# Recognising a response regulator receiver domain with a helical minibinder

A leucine in one of the target's helices lay at the centre of the site, ringed by binder side chains. The target was a response regulator receiver domain-containing protein from Bacteroidota, possibly represented by just one domain, and the binder had 83 residues. Computation supplied every structure and decided whether each mutation strengthened, weakened or maintained binding; nothing was measured.

Target: MKKVLLIEDDAPLCLLLEKILKNTCEIFIINDGMEAWSWLTDGNTPDLIISDLKLPNLDGIELLENLSNSGLFTNIPVIVLSGYEDGSKRRRCLELGAFTYLLKPFDPQSLVTEVDRALAFRKENLLVN

Starting binder: QSEEERFEEMIEAIYRVYLRTKDLEELRKAMKDRLREYGLDSPYQRFFEDLLDDDEFGDDDVEDLIAMLRFVVRLLNRARRRQ

Co-folded model of the target and the binder:
Amino acid sequence: MKKVLLIEDDAPLCLLLEKILKNTCEIFIINDGMEAWSWLTDGNTPDLIISDLKLPNLDGIELLENLSNSGLFTNIPVIVLSGYEDGSKRRRCLELGAFTYLLKPFDPQSLVTEVDRALAFRKENLLVN
Amino acid sequence: QSEEERFEEMIEAIYRVYLRTKDLEELRKAMKDRLREYGLDSPYQRFFEDLLDDDEFGDDDVEDLIAMLRFVVRLLNRARRRQ
């Protein structure tokens, strides 16, 4: 089963996402953006990252900046979750290489669909490399 | 009575059924009846109904269910206030 890093500090949302995705992937949860960055730089490689924008210590845009600046993570898709529509933040995330940007509240089936799409993208890129 | 207060009362009523009976089938019935009555957003209604019908759903999952339901209600209310 594919491994997904979920970077989210809201416990009920973590529970919800685990239940929505239980048949899709295995989820590893980190509640802090800096801790997530450290986990990635320690050599852990998920198949997908799902990240909230609002995170303690290193926010989701800063995380995307770090990922985009590192050649080690260019093939790992990132799905961004956001609580409010903000065209400039959405545009910035996509410019930094986010696979997609989802607004809360999201349709549970739409989330499953986007995760499946991102995992398929990851698999295709690994075969080329 | 605000919409948020109505949803919190619904959630608390569902949880009270479980606390009183300690019976998952009574919880399932109460949840399904009240979700249908209040017209929770169709994708989330289906999600919670599917979760309740899962063979692996047990007593240990009840508090998580309530927390998720409360969170979803708060998200929906927040989105409505922005429109």

That leucine, the target's Leu16, lay among Pro12, Leu13, Leu15, Lys19 and Ile20, beside a loop running from Lys104 to Asp107. The binder faced them with helices 3 and 4. Each round mutated the working design, the best binder so far, and was judged against it.

## Helix 3 and the following loop

Round 1 changed the binder's phenylalanine 47 to glutamate, and predicted binding was far weaker. The ring had rested on the target's Leu16, Lys19 and Ile20, whereas the variant could not be placed reliably. A carboxylate is probably costly to bury on this largely nonpolar surface, even beside a lysine.

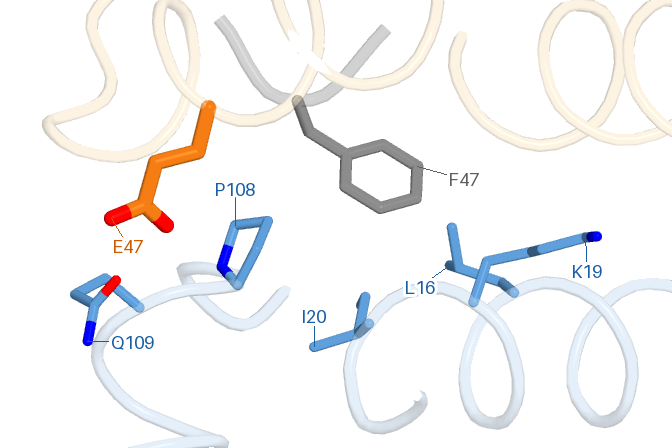
Phenylalanine 47 to glutamate, overlaid on the earlier pose near Leu16, Lys19 and Ile20, with the old side chain gray, the new one orange and target residues blue. Dashes in these pictures mark polar contacts in a single prediction; the text counts only contacts that most of the models share.

In round 2, aspartate 54 to tyrosine ranked far worse. This loop residue had formed a salt bridge with the target's Lys22, which neutral tyrosine cannot do. No dependable pose emerged, so the lost charge and added bulk both remained possible causes.

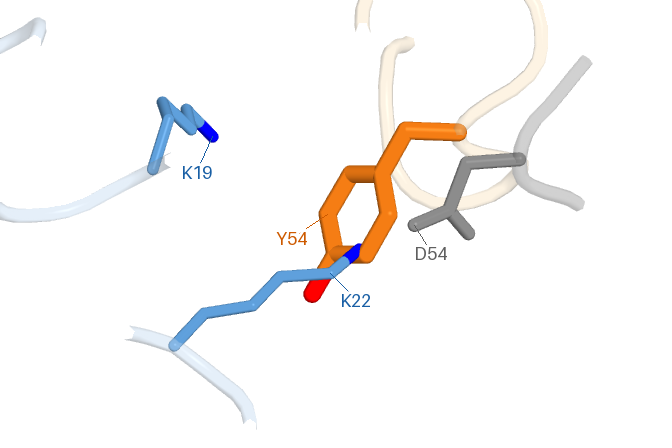
Aspartate 54 to tyrosine, overlaid on the earlier pose beside the target's Lys19 and Lys22.

Round 3, phenylalanine 47 to glutamine, gave a much poorer predicted binder, again with an uncertain pose. Since glutamine is uncharged, the likelier problem in both substitutions was losing a broad hydrophobic face against the target's Leu16 and Ile20.

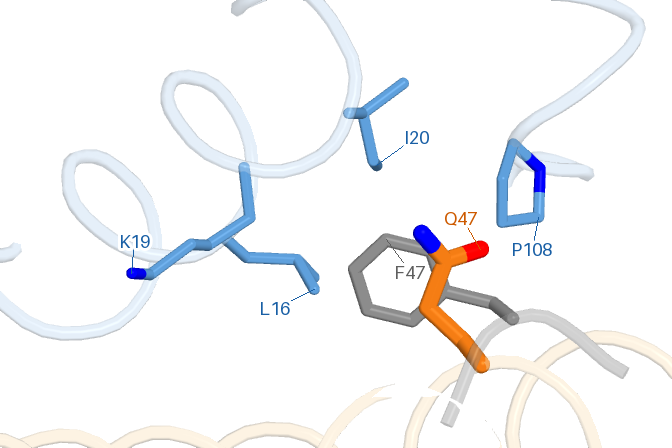
Phenylalanine 47 to glutamine, with the target's Leu16, Lys19, Ile20 and Pro108.

## Helix 4 and the target's prolines

Leucine 76 to isoleucine, in round 4, was predicted to be tolerated. Leucine had touched the target's Pro105, while its isomer made no lasting contact, suggesting that this interaction contributed little. The starting binder remained the working design.

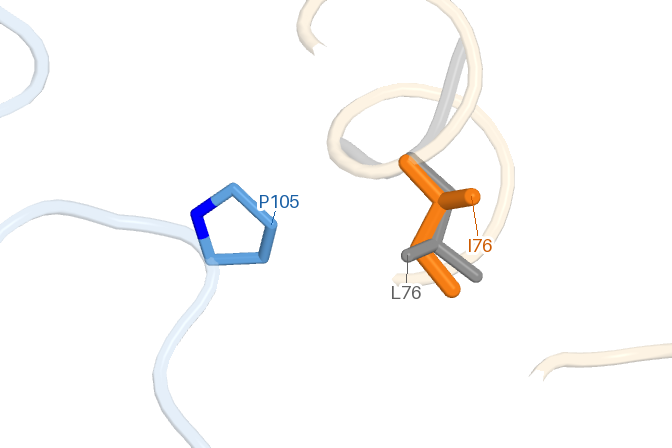
Leucine 76 to isoleucine beside the target's Pro105.

Round 5 changed phenylalanine 71 to alanine, which was superior by the score and entered the working design. The ring had contacted the target's Asp10, Pro12, Leu13 and Leu16; alanine reached only Pro12. Elsewhere, however, the binder's Ala67 now met Pro12, Arg74 formed a salt bridge with Asp10, and Arg82 hydrogen-bonded to the backbone of Lys104. Removing the bulky ring may have let helix 4 settle more favourably along the target.

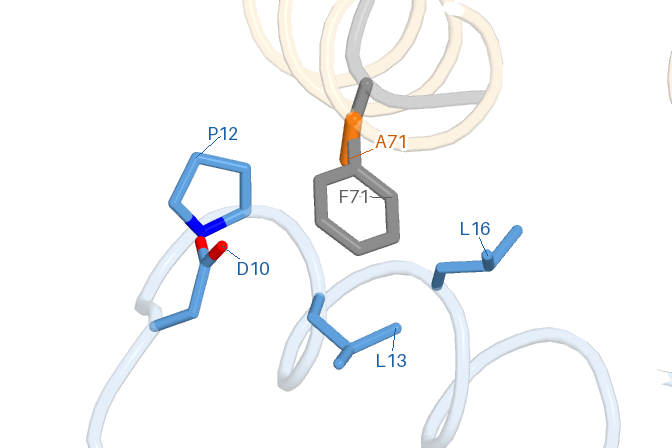
Phenylalanine 71 to alanine, with the target's Asp10, Pro12, Leu13 and Leu16.

## Helices 1 to 3 and the target's loop

In round 6, aspartate 33 to alanine left predicted binding about the same and was not kept. Neither side chain, on helix 2, engaged the target consistently. The binder's Arg82 lost its hydrogen bond to Lys104, apparently at little cost.

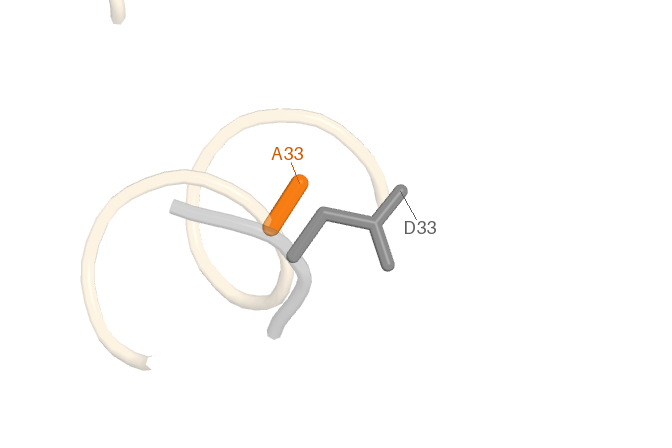
Aspartate 33 to alanine, with no target residue near enough to draw.

Round 7, tyrosine 44 to threonine, was predicted to be severely damaging. From helix 3, tyrosine had lain against the target's Leu16, Phe106 and Pro108 and hydrogen-bonded to the Phe106 backbone. The variant had no reliable pose. Threonine retains a hydroxyl, but is probably too short to bridge the target's helix and loop.

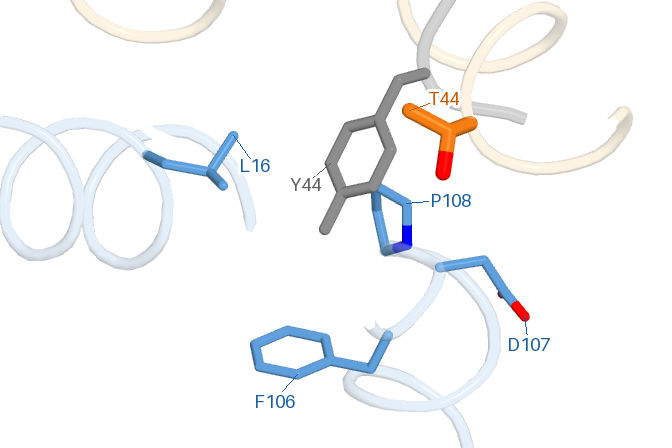
Tyrosine 44 to threonine, with the target's Leu16, Phe106, Asp107 and Pro108.

Round 8 combined alanine 13 to arginine with tyrosine 44 to threonine and ranked far worse. The binder's Ala13, on helix 1, had made no persistent target contact, and the variant's placement was uncertain. Losing the tyrosine could account for the result, leaving the arginine's effect unknown.

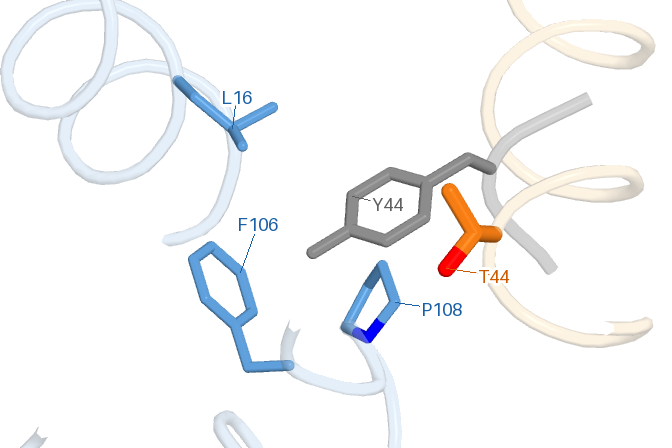
Tyrosine 44 to threonine in round 8, near the target's Leu16, Phe106 and Pro108.

With phenylalanine 47 to tryptophan in round 9, the ranking was essentially unchanged, and the working design stayed as it was. The larger ring preserved contact with the target's Leu16, Lys19 and Ile20 and also reached Pro108. This fitted a preference for an aromatic face, though the extra reach brought no evident benefit.

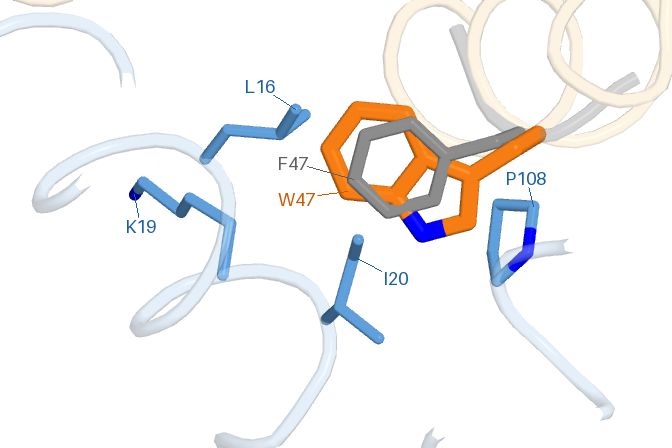
Phenylalanine 47 to tryptophan, with the target's Leu16, Lys19, Ile20 and Pro108.

Round 10 paired tyrosine 44 to threonine with phenylalanine 47 to tryptophan and was greatly inferior by the score. No trustworthy pose was found. Although tryptophan could reach the target's Pro108, it apparently could not replace the tyrosine's packing and backbone hydrogen bond.

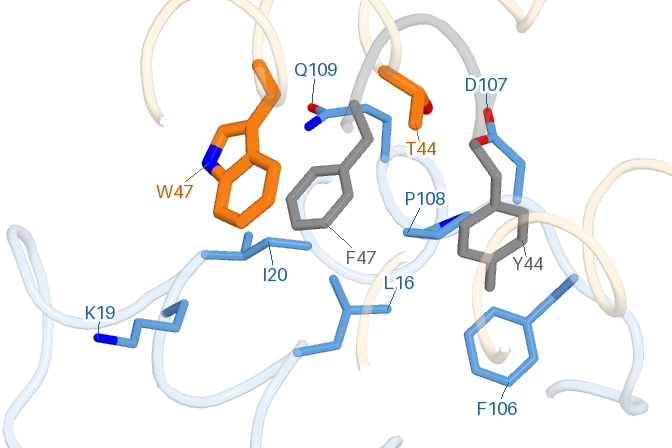
Tyrosine 44 to threonine and phenylalanine 47 to tryptophan, near the target's Leu16, Ile20, Phe106 and Pro108.

## Along the length of helix 4

Round 11 changed aspartate 64 to leucine and arginine 74 to glutamate, and predicted binding was much weaker. Leucine touched the target's Leu15 as aspartate had, but glutamate lost the salt bridge with Asp10 and might have repelled it. The binder's Ala67 and Met68 also lost contact with Pro12 and Leu15 respectively, while Phe47 gained Pro108 and Leu51 gained Lys19. Charge reversal was a plausible cause, but neither mutation was tested alone.

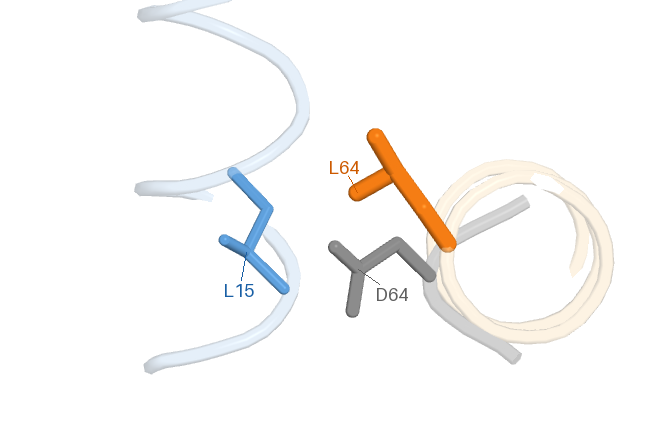
Aspartate 64 to leucine beside the target's Leu15.

Leucine 75 to isoleucine, in round 12, ranked about level and was not adopted. Both isomers lay against the target's Lys104 and Pro105, so branching seemed to matter little here. The binder's Arg82 again lost its backbone hydrogen bond without an evident penalty.

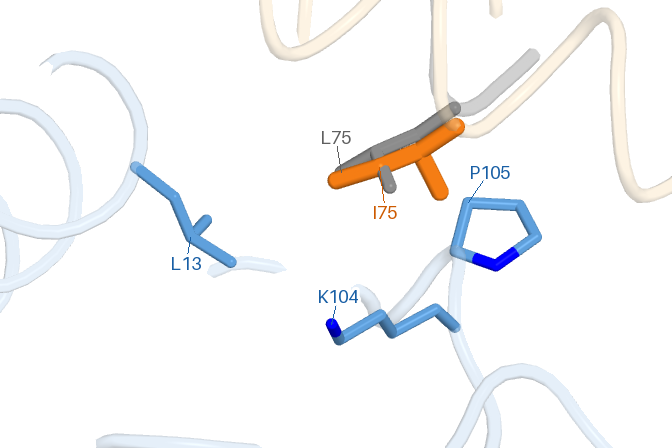
Leucine 75 to isoleucine, with the target's Leu13, Lys104 and Pro105.

## Across the face of the target's helix

Round 13 joined phenylalanine 47 to tryptophan with alanine 67 to isoleucine, giving a better predicted binder that became the working design. Tryptophan again added the target's Pro108. Alanine had touched only Pro12, whereas isoleucine reached Leu15 too. Since tryptophan alone had been neutral, the gain probably came from the isoleucine's added nonpolar packing, independently or in concert with the larger ring.

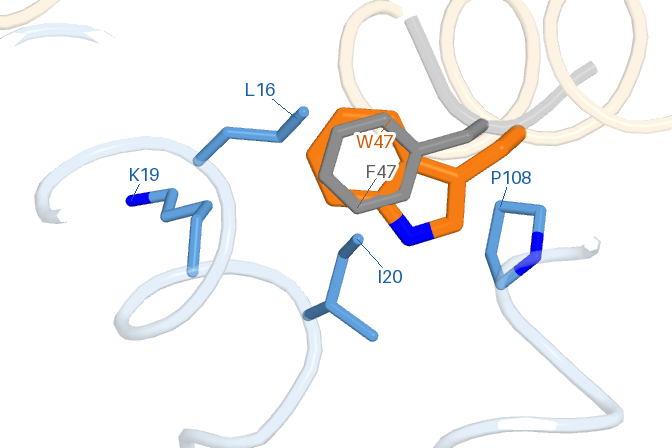
Phenylalanine 47 to tryptophan in round 13, with the target's Leu16, Lys19, Ile20 and Pro108.

In round 14, isoleucine 67 to glutamate together with alanine 71 to isoleucine was predicted to be highly damaging. Glutamate gave up the packing on the target's Pro12 and Leu15. Isoleucine at 71 still reached only Pro12, and the binder's Arg74 lost its bridge to Asp10. A charge facing nonpolar residues, renewed crowding at 71, or both could have been responsible.

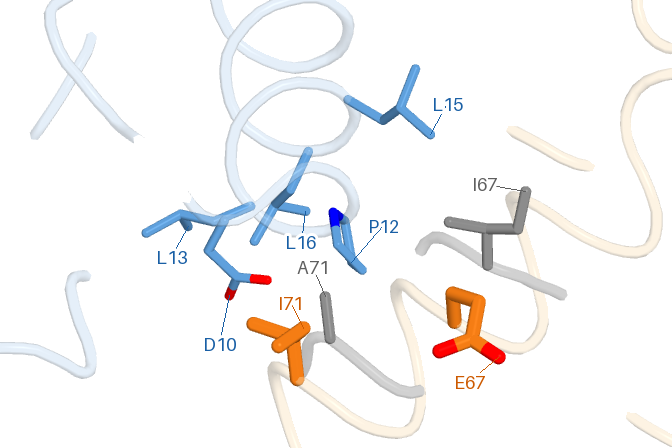
Isoleucine 67 to glutamate and alanine 71 to isoleucine, near the target's Asp10, Pro12, Leu15 and Leu16.

Round 15 changed methionine 68 to isoleucine, which ranked better and was carried forward. Isoleucine kept the target's Leu15 and Leu16 but released Lys19, which the binder's Asp64 now contacted. The binder's Tyr44 shifted its packing from Phe106 toward Leu16 and Ile20, retaining its hydrogen bond. The shorter, less flexible side chain may have allowed a snugger fit around the central leucine.

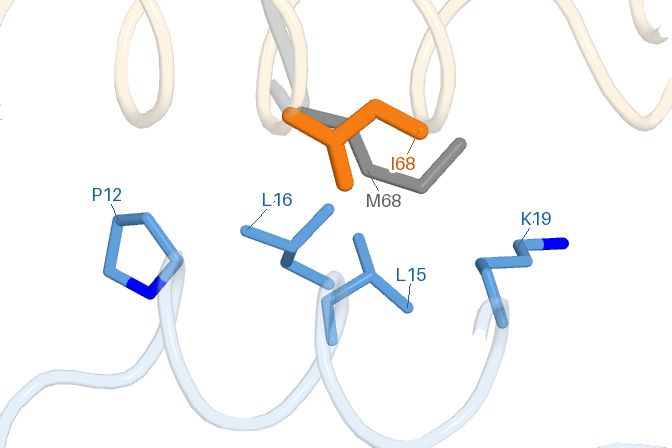
Methionine 68 to isoleucine, with the target's Pro12, Leu15, Leu16 and Lys19.

Round 16, tyrosine 44 to threonine with valine 72 to alanine, was far inferior by the score and was discarded. Both original residues had pressed on the target's Leu16, and the variant could not be docked with confidence. Every variant with threonine at 44 had fared similarly, so the valine's importance remained unresolved.

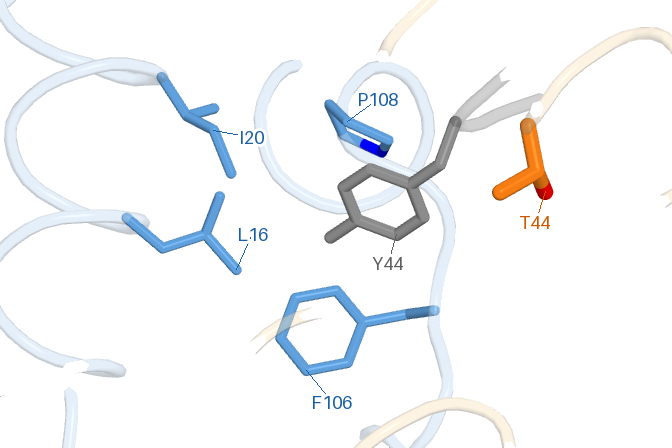
Tyrosine 44 to threonine in round 16, near the target's Leu16, Ile20, Phe106 and Pro108.

## The assembled interface

The best design overall came from round 15 and carried Trp47, Ile67, Ile68 and Ala71. It ranked far better than the starting binder, and its interface was predicted with confidence.

Final binder: QSEEERFEEMIEAIYRVYLRTKDLEELRKAMKDRLREYGLDSPYQRWFEDLLDDDEFGDDDVEDLIIILRAVVRLLNRARRRQ

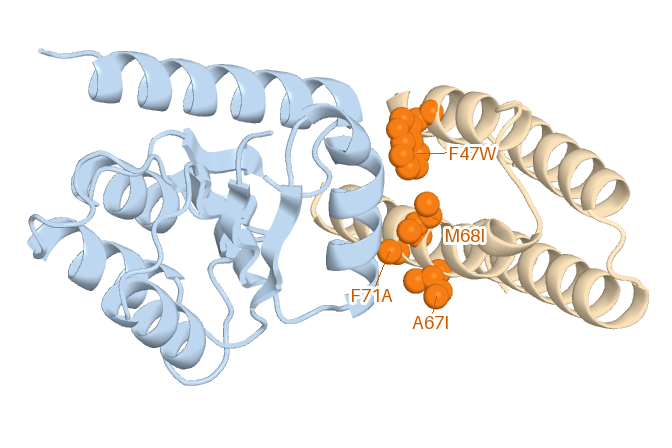
The final complex, with the target pale blue, the binder pale orange and the side chains that differ from the start as orange spheres.

Against this target, the predictions favour a hydrophobic cluster around Leu16. On the binder's helix 3, that means tyrosine at 44, hydrogen-bonded to the target's Phe106 backbone, and phenylalanine or tryptophan at 47. On helix 4, they favour isoleucines at 67 and 68, covering the target's Pro12, Leu15 and Leu16, with a small alanine at 71.

At the rim, the modelled binder paired Arg74 with the target's Asp10 and Asp64 with Lys19, although neither was tested separately. Aspartate was preferred to tyrosine at 54, even though its salt bridge was absent from the final interface. Positions 75 and 76 accepted leucine or isoleucine.

The predictions argue against glutamate or glutamine at 47, threonine at 44 and phenylalanine at 71. Less certainly, they also disfavour glutamate at 67 or 74.